A glutamate on a helix of N-alpha-acetyltransferase 80 from Heteroscleromorpha sets a negative charge among alanine, tyrosine and valine side chains. The nanobody examined here meets this mixed surface with a lysine and two phenylalanine rings. All structures and outcomes that follow are computed predictions, and none comes from an experiment.

Target sequence: MEIVRLRMRHDLRVETAQLLNSEWPRSLAARLINLEEGEGVLPCSLVLLHNDQEVVGHVRLHAVSGRSHAVLLESLLVSREWRGRGLGAKLMSAAEEYAVGLDFHTIHLSTHDKQDFYRHLGYEDGPPTSALRDCVARLNKKQQVEVLVSTHPSIIPPPPPPPPPPLPPSPTCTQRHTLTWMKKNL

Starting nanobody: QVQLVESGGGLVQAGGSLRLSCAASRRLSDFFGMAWFRQAPGKEREFVAKIGNRGDFITYGDSVKGRFTISRDKGKNTVYLQMDSLKPEDTAVYYCAARSEFGVTTSHNGFDYWGQGTQVTVSS

The two are predicted to dock like this:
Amino acid sequence: MEIVRLRMRHDLRVETAQLLNSEWPRSLAARLINLEEGEGVLPCSLVLLHNDQEVVGHVRLHAVSGRSHAVLLESLLVSREWRGRGLGAKLMSAAEEYAVGLDFHTIHLSTHDKQDFYRHLGYEDGPPTSALRDCVARLNKKQQVEVLVSTHPSIIPPPPPPPPPPLPPSPTCTQRHTLTWMKKNL
Amino acid sequence: QVQLVESGGGLVQAGGSLRLSCAASRRLSDFFGMAWFRQAPGKEREFVAKIGNRGDFITYGDSVKGRFTISRDKGKNTVYLQMDSLKPEDTAVYYCAARSEFGVTTSHNGFDYWGQGTQVTVSS
Repeated sequence: MEIVRLRMRHDLRVETAQLLNSEWPRSLAARLINLEEGEGVLPCSLVLLHNDQEVVGHVRLHAVSGRSHAVLLESLLVSREWRGRGLGAKLMSAAEEYAVGLDFHTIHLSTHDKQDFYRHLGYEDGPPTSALRDCVARLNKKQQVEVLVSTHPSIIPPPPPPPPPPLPPSPTCTQRHTLTWMKKNL
Repeated sequence: QVQLVESGGGLVQAGGSLRLSCAASRRLSDFFGMAWFRQAPGKEREFVAKIGNRGDFITYGDSVKGRFTISRDKGKNTVYLQMDSLKPEDTAVYYCAARSEFGVTTSHNGFDYWGQGTQVTVSS
């Protein structure tokens, strides 16, 4: 089995969207838009492949607002038929290798019910952490995107700015008090 | 142009040791990983070891685990393979390989730069 960046396998975007929808349903069109990646190192989706063609797992890394050496890990998923084989741990190891290779120092994540899985991998309790998209929506999207892009200038033209979401009523960044926030220093 | 040059091969008695070197023409941080493969006559190329571009994330092939150690020099563009407790079955041409794109694989198809190889012969 191999783990590759989804950006390098555009032919697998639909299958990856279908895998994610099996756990977190969304319209296929919305999912495909969310899986688009610019020229940058983040956001980054990593996919686990069986026989170079079957997408059996996914994990995604995002930039963290205001922190140039940290990433937020989300959407760790292994296909149901492939679970119980340590493939989640392999995906986590690949995400850590990607982050280290690009000089990131910390991975953040949150979880409802998988705390023991992440602790076994060396994660510990940590503070709530916002992805850049959440900070850009709260404060000023252009300023947060520009700051983050300038701390990693070697790789990417800036992404186009997204439309502003109605974030003031949404508690998404700081109101997940039922979640356990975790981190690992790399 | 990327060039990888292996050295340190030779003839050694069973139970002996060798250290292979792979000199790269570019900084190791320009790659997403380096590896050693080997090929015995009449066999397919076999994964030996890999190392990440920061010196972490090391993997060994099952047949060499515990006997071989992959490492890199901090200040040089060089990856090493320390081979201890050598067996006649370790006789092969040893190849250095590198990846330009991120990926996690032990398949030789996942590596896009290759050296010319260095012969290791282990006599009984």

Residues are numbered sequentially along each chain, without an antibody scheme. The glutamate, target Glu97, forms a salt bridge with binder Lys50 and lies against Phe57 of CDR2 and Phe102 of CDR3. CDR3 also reaches the target's N-terminal strand at Glu2 and Ile3. Each trial modifies the parent, meaning the best design so far.

## Trial 1: F57L and T105P

Together, F57L and T105P are predicted to be severely damaging. In the parent, Phe57 covers target Glu96, Glu97 and Val100, while Thr105 hydrogen-bonds to target Glu2. Leucine offers less flat surface and proline lacks a hydroxyl, so both ends of the interface may suffer, although the variant cannot be placed reliably.

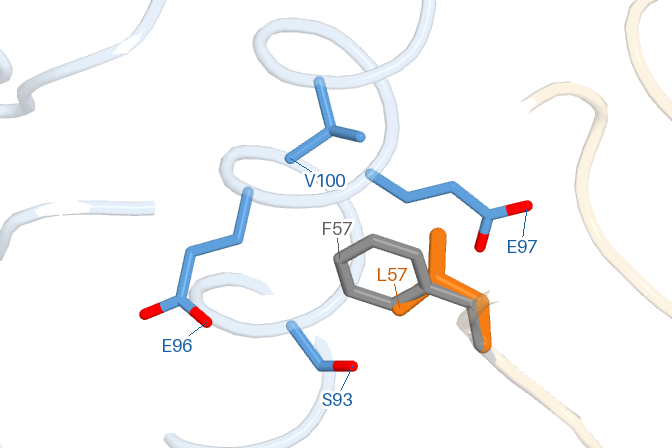
F57L overlaid on the parent's pose, with the old side chain gray, the new one orange, and target Glu96, Glu97 and Val100 blue. Here and below, any dashes link polar atoms that lie close in one sampled model; some don't hold up in repeat predictions, and the text doesn't count them.

## Trial 2: G103R and N109R

With G103R and N109R in CDR3, the modelled interface improves. Binder Gly103 only grazes target Ile3, whereas arginine forms a salt bridge with target Glu2 and rests against Val4. Neither residue at binder position 109 makes lasting contact, but binder Arg99 gains a bridge to target Glu97. Charge pairing plausibly explains the gain, though neither change is tested alone. Both are carried forward.

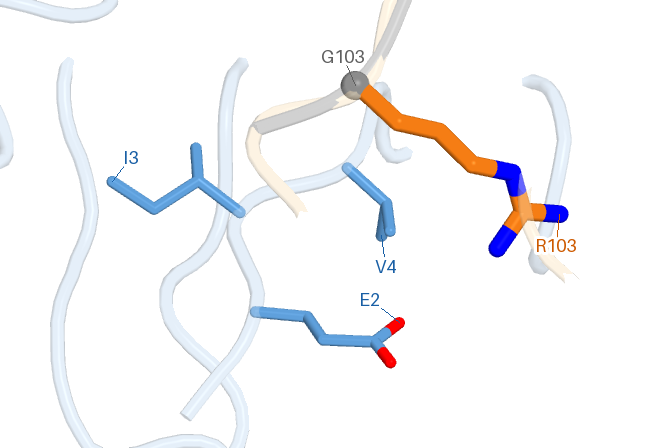
G103R beside target Glu2, Ile3 and Val4.

## Trial 3: F57Y and R103Y

The changes F57Y and R103Y make the modelled interface deteriorate sharply. Binder Tyr57 covers the same three helix residues as phenylalanine. Tyr103 touches and hydrogen-bonds to target Glu2, but gives up the salt bridge and the contact with target Val4. A neutral hydroxyl may be a poor substitute for a positive charge here.

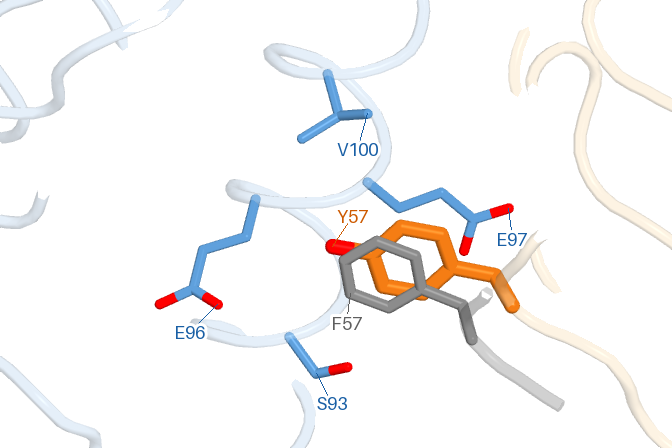
F57Y beside target Glu96, Glu97 and Val100.

## Trial 4: N53Y and V104N

Combining N53Y with V104N is predicted to be highly damaging. Binder Tyr53 lies against target Val100 and Gly101 but loses asparagine's hydrogen bond to the Gly101 backbone. Binder Asn104 keeps the main-chain bond to target Ile3 and adds a hydrogen bond to Glu97, yet loses valine's packing against Ile3 and Ala94. The new polar contact apparently cannot repay these losses.

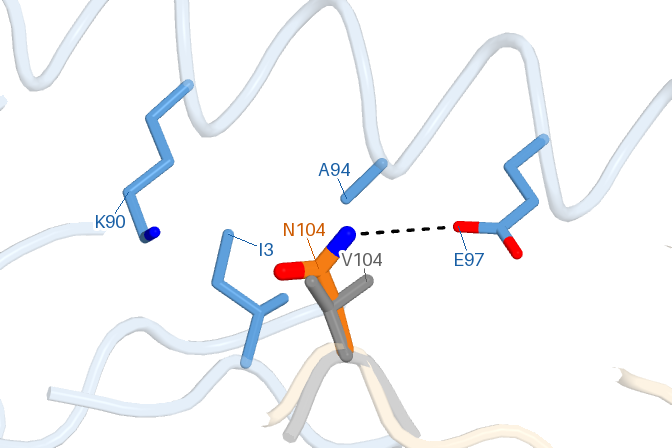
V104N among target Ile3, Lys90, Ala94 and Glu97.

## Trial 5: F32V and F102S

After F32V and F102S, the modelled interface deteriorates greatly, leaving no dependable pose. The parent's Phe32, in CDR1, touches target Tyr98 and Leu102, and its Phe102 sits among target Leu46, Ala94, Glu97 and Tyr98. A small, polar serine probably leaves that largely hydrophobic patch uncovered.

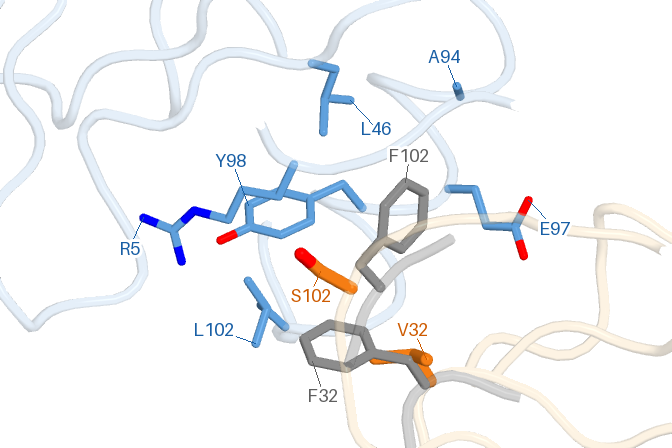
F32V and F102S overlaid on the parent's pose, near target Leu46, Ala94, Tyr98 and Leu102.

## Trial 6: F102S and T105Y

Pairing F102S with T105Y is also predicted to be severely damaging. The binder keeps Phe32 this time, but loses the Phe102 ring and the threonine that bonds to target Glu2. Again no reliable pose emerges. Suspicion falls on the shared serine, although tyrosine's bulk may contribute.

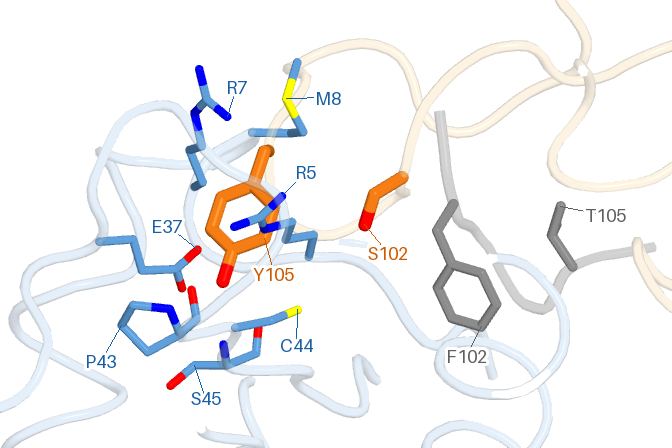
F102S and T105Y overlaid on the parent's pose, with target Arg5, Arg7, Met8 and Glu37.

## Trial 7: E101L and F102V

E101L and F102V bring a steep deterioration of the modelled interface, and the binder's placement becomes uncertain. In the parent, Glu101 leans on target Met8, next to the patch occupied by Phe102. Valine preserves hydrophobicity at position 102 but may be too short to span that patch.

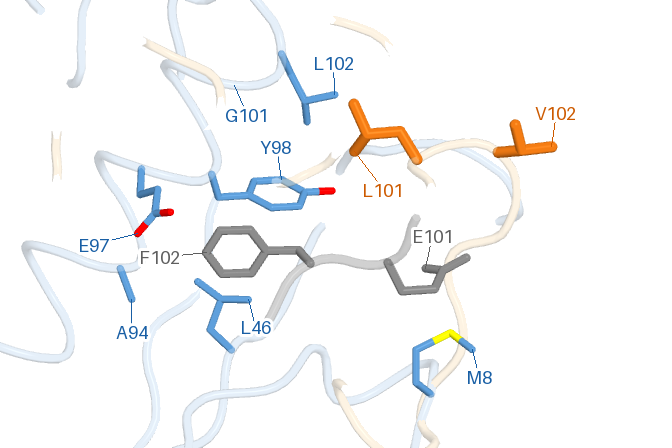
E101L and F102V overlaid on the parent's pose, near target Met8, Leu46 and Tyr98.

## Trial 8: G52N and R54K

The CDR2 changes G52N and R54K are predicted to be advantageous. Binder Asn52 settles against target Glu97, which glycine scarcely reaches. Lys54 retains arginine's contact with target Val100 and its salt bridge to Asp103, and picks up packing against target Gly101 as binder Asn53 relinquishes its own. The pair seems to fit the helix end more closely without sacrificing charge, and both join the parent.

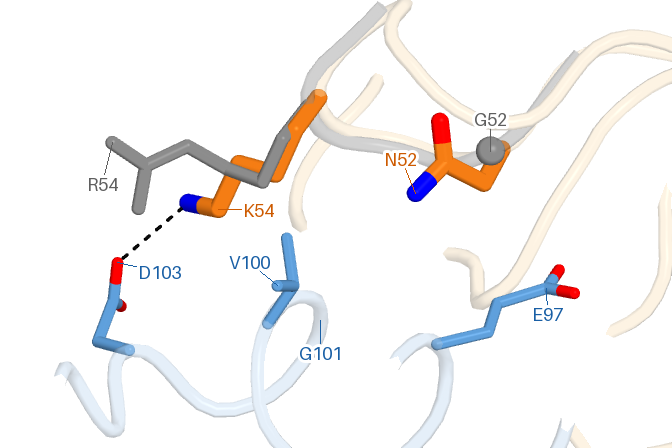
G52N and R54K beside target Glu97, Val100, Gly101 and Asp103.

## Trial 9: N53Y and R103Y

When N53Y accompanies R103Y, the modelled interface deteriorates markedly. The parent's Asn53 bonds to the backbone of target Gly101, and its Arg103 pairs with target Glu2. The variant has no trustworthy pose, but each tyrosine forfeits the corresponding interaction in an earlier trial and may do so here.

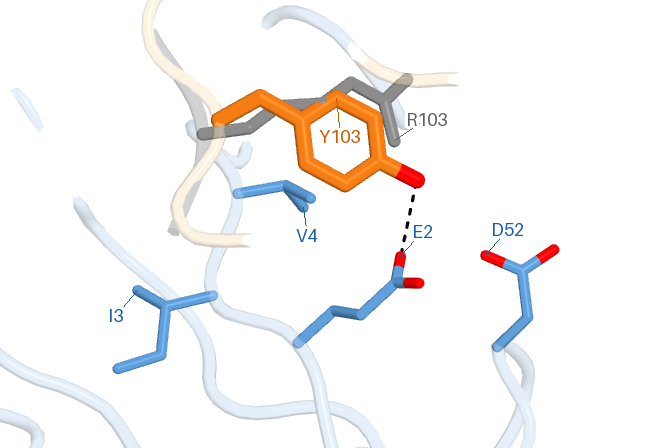
R103Y near target Glu2, Ile3, Val4 and Asp52.

## Trial 10: F102W and V104L

Enlarging two side chains through F102W and V104L is predicted to be very damaging. Binder Phe102 and Val104 both touch target Ala94 in the parent, with Val104 also held against target Ile3. Larger groups may crowd this shared space, though no convincing pose is available to show it.

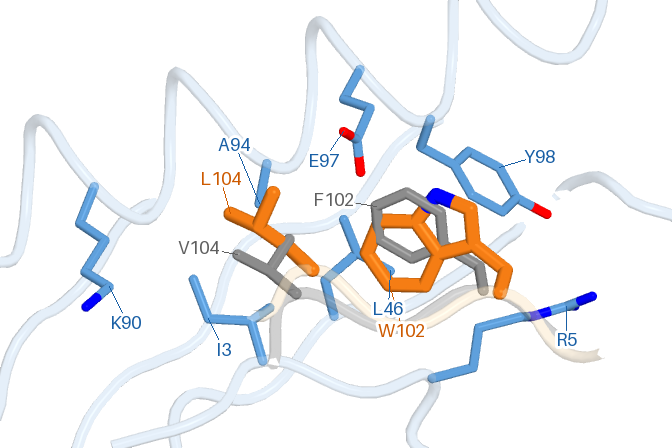
F102W and V104L among target Ile3, Leu46, Ala94 and Tyr98.

## Trial 11: F57Y and S107T

With F57Y and S107T, the modelled interface deteriorates, though less drastically than in the preceding trial. Binder Tyr57 preserves the ring's helix contacts, and Thr107 hydrogen-bonds to target Glu2, which serine only brushes. These contacts do not explain the decline.

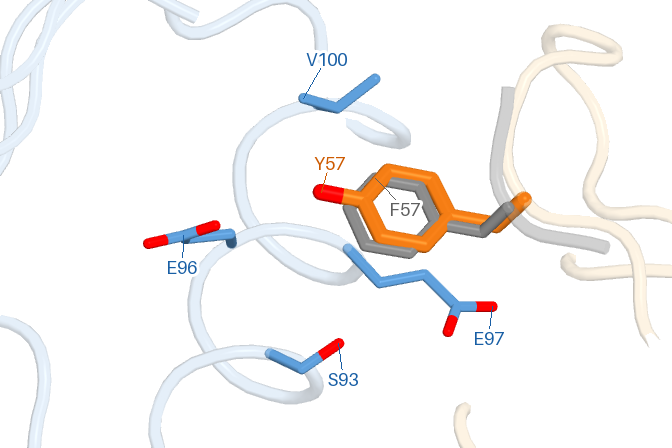
F57Y with target Ser93, Glu96, Glu97 and Val100.

## Trial 12: N52W and D56W

Two tryptophans, N52W and D56W, are predicted to do heavy damage. The parent's Asn52 fits against target Glu97, while its Asp56 hardly meets target Val100. The variant cannot be positioned with confidence, perhaps because CDR2 has no room for two indole rings.

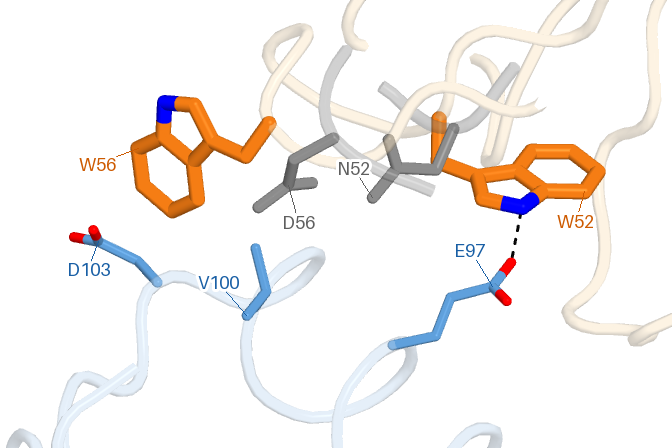
N52W and D56W near target Glu97, Val100 and Asp103.

## Trial 13: F57H and V104I

Under F57H and V104I, the modelled interface deteriorates badly and no clear pose remains. Histidine is smaller and more polar than the phenylalanine covering target Glu96, Glu97 and Val100. Isoleucine adds a carbon where valine already meets target Ile3 and Ala94. Either could disturb the fit.

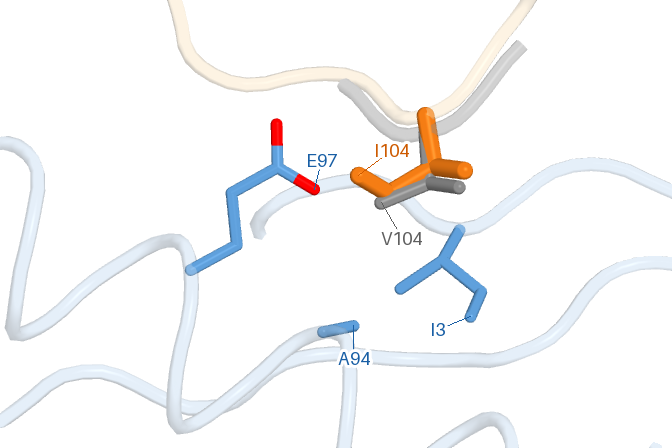
V104I beside target Ile3, Ala94 and Glu97.

## Trial 14: N52W and T105H

The prediction for N52W with T105H is severe damage. Rings replace two compact binder residues, Asn52 against target Glu97 and Thr105 bonded to target Glu2. Crowding is a reasonable guess, but the new contacts cannot be established.

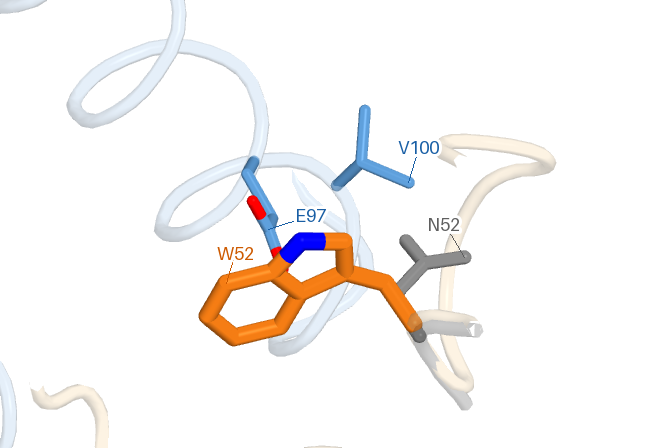
N52W overlaid on the parent's pose, near target Glu97 and Val100.

## Trial 15: F57N and T105K

F57N and T105K cause a large deterioration of the modelled interface. Neither new residue holds the target, so the ring's helix packing and threonine's bond to target Glu2 vanish. The binder shifts, and its Asn52, Asn53 and Lys54 each lose a contact. Binder Phe32 now touches target Gly101 and Asp30 pairs with target Arg7, but binder Arg27 brings a like charge close to that same arginine.

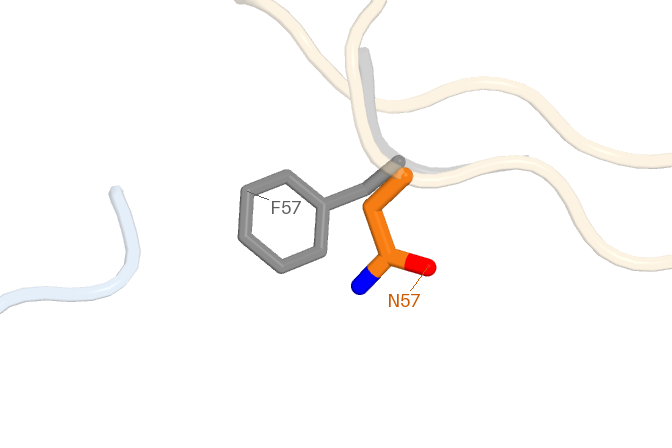
F57N with the parent overlaid on the variant's pose and no target residue near enough to draw.

## Trial 16: F32P and R99L

Introducing F32P and R99L is predicted to be advantageous. Neither new residue keeps steady contact, so Phe32's packing against target Tyr98 and Leu102 disappears, as does Arg99's bridge to target Glu97. Binder Phe102 also loses touch with target Ala94. In exchange, binder Lys50 recovers its bridge to Glu97, and Asn53 again packs against target Gly101. Removing a competing cation may let CDR2 seat better, though proline could also help by shaping CDR1. Both changes are kept.

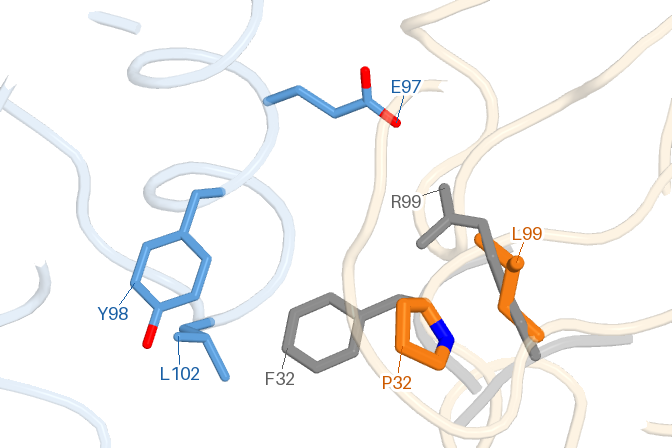
F32P and R99L with target Glu97, Tyr98 and Leu102.

## Trial 17: F57Y and T105V

The modelled interface deteriorates sharply with this pair, F57Y and T105V. Binder Tyr57 again retains the helix contacts. Val105 matches threonine's shape and still touches target Glu2, but cannot hydrogen-bond to it through its side chain. The missing hydroxyl is a likely cost, although tyrosine may carry a penalty of its own.

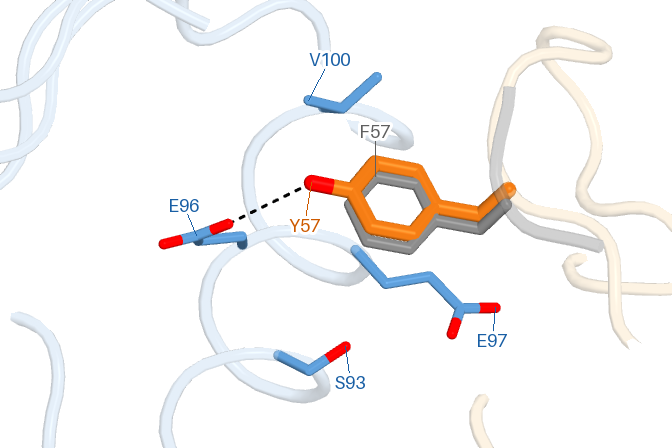
F57Y alongside target Glu96, Glu97 and Val100.

## Trial 18: F57N and T105D

F57N combined with T105D is predicted to be strongly damaging, and the pose is unresolved. Asparagine removes the ring that covers the target helix. Aspartate replaces the hydrogen-bond donor beside target Glu2 with a negative charge that probably repels it.

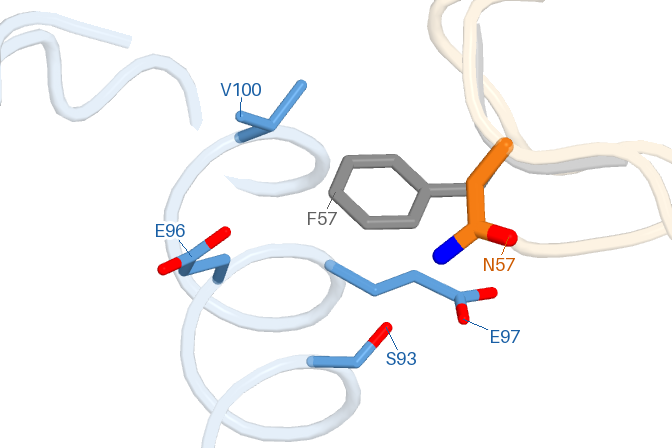
F57N overlaid on the parent's pose, near target Glu96, Glu97 and Val100.

## What the target asks of a binder

The best design comes from trial 16 and carries F32P, G52N, R54K, R99L, G103R and N109R. Its interface is modelled with confidence and is predicted to be far better than the starting one.

Final nanobody: QVQLVESGGGLVQAGGSLRLSCAASRRLSDFPGMAWFRQAPGKEREFVAKINNKGDFITYGDSVKGRFTISRDKGKNTVYLQMDSLKPEDTAVYYCAALSEFRVTTSHRGFDYWGQGTQVTVSS

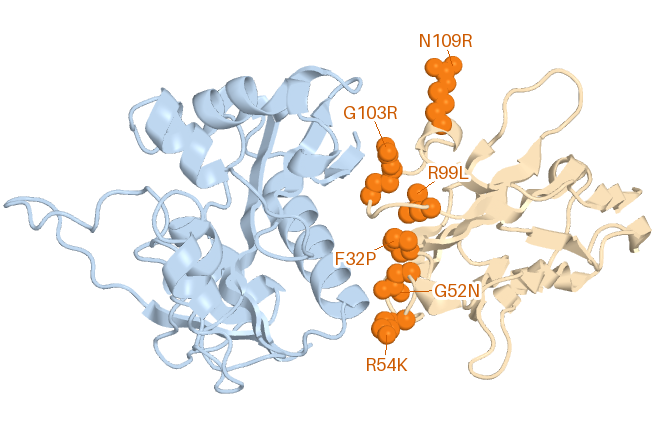
The final complex, with the target pale blue, the binder pale orange and the changed side chains as orange spheres.

The predictions favor a binder that meets the target's acidic residues with positive charges: Lys50 for Glu97, Lys54 for Asp103 and Arg103 for Glu2. They favor phenylalanine at binder position 57, across the helix, and at 102, against target Leu46, Glu97 and Tyr98. Compact binder residues complete the fit. Val104 pairs its backbone with target Ile3, Thr105 offers a hydroxyl to Glu2, Asn52 rests on Glu97, and Asn53 bonds to the backbone of Gly101.

Because the changes come in pairs, each individual preference remains an inference. The predictions nevertheless disfavor replacing either of those phenylalanines, enlarging Val104 or making it polar, exchanging Thr105, and placing bulky aromatics at binder positions 52, 53 or 103. The contacts of binder Phe32 and Arg99 appear dispensable, which suggests that a well-seated CDR2 and CDR3 matter more here than keeping every interaction.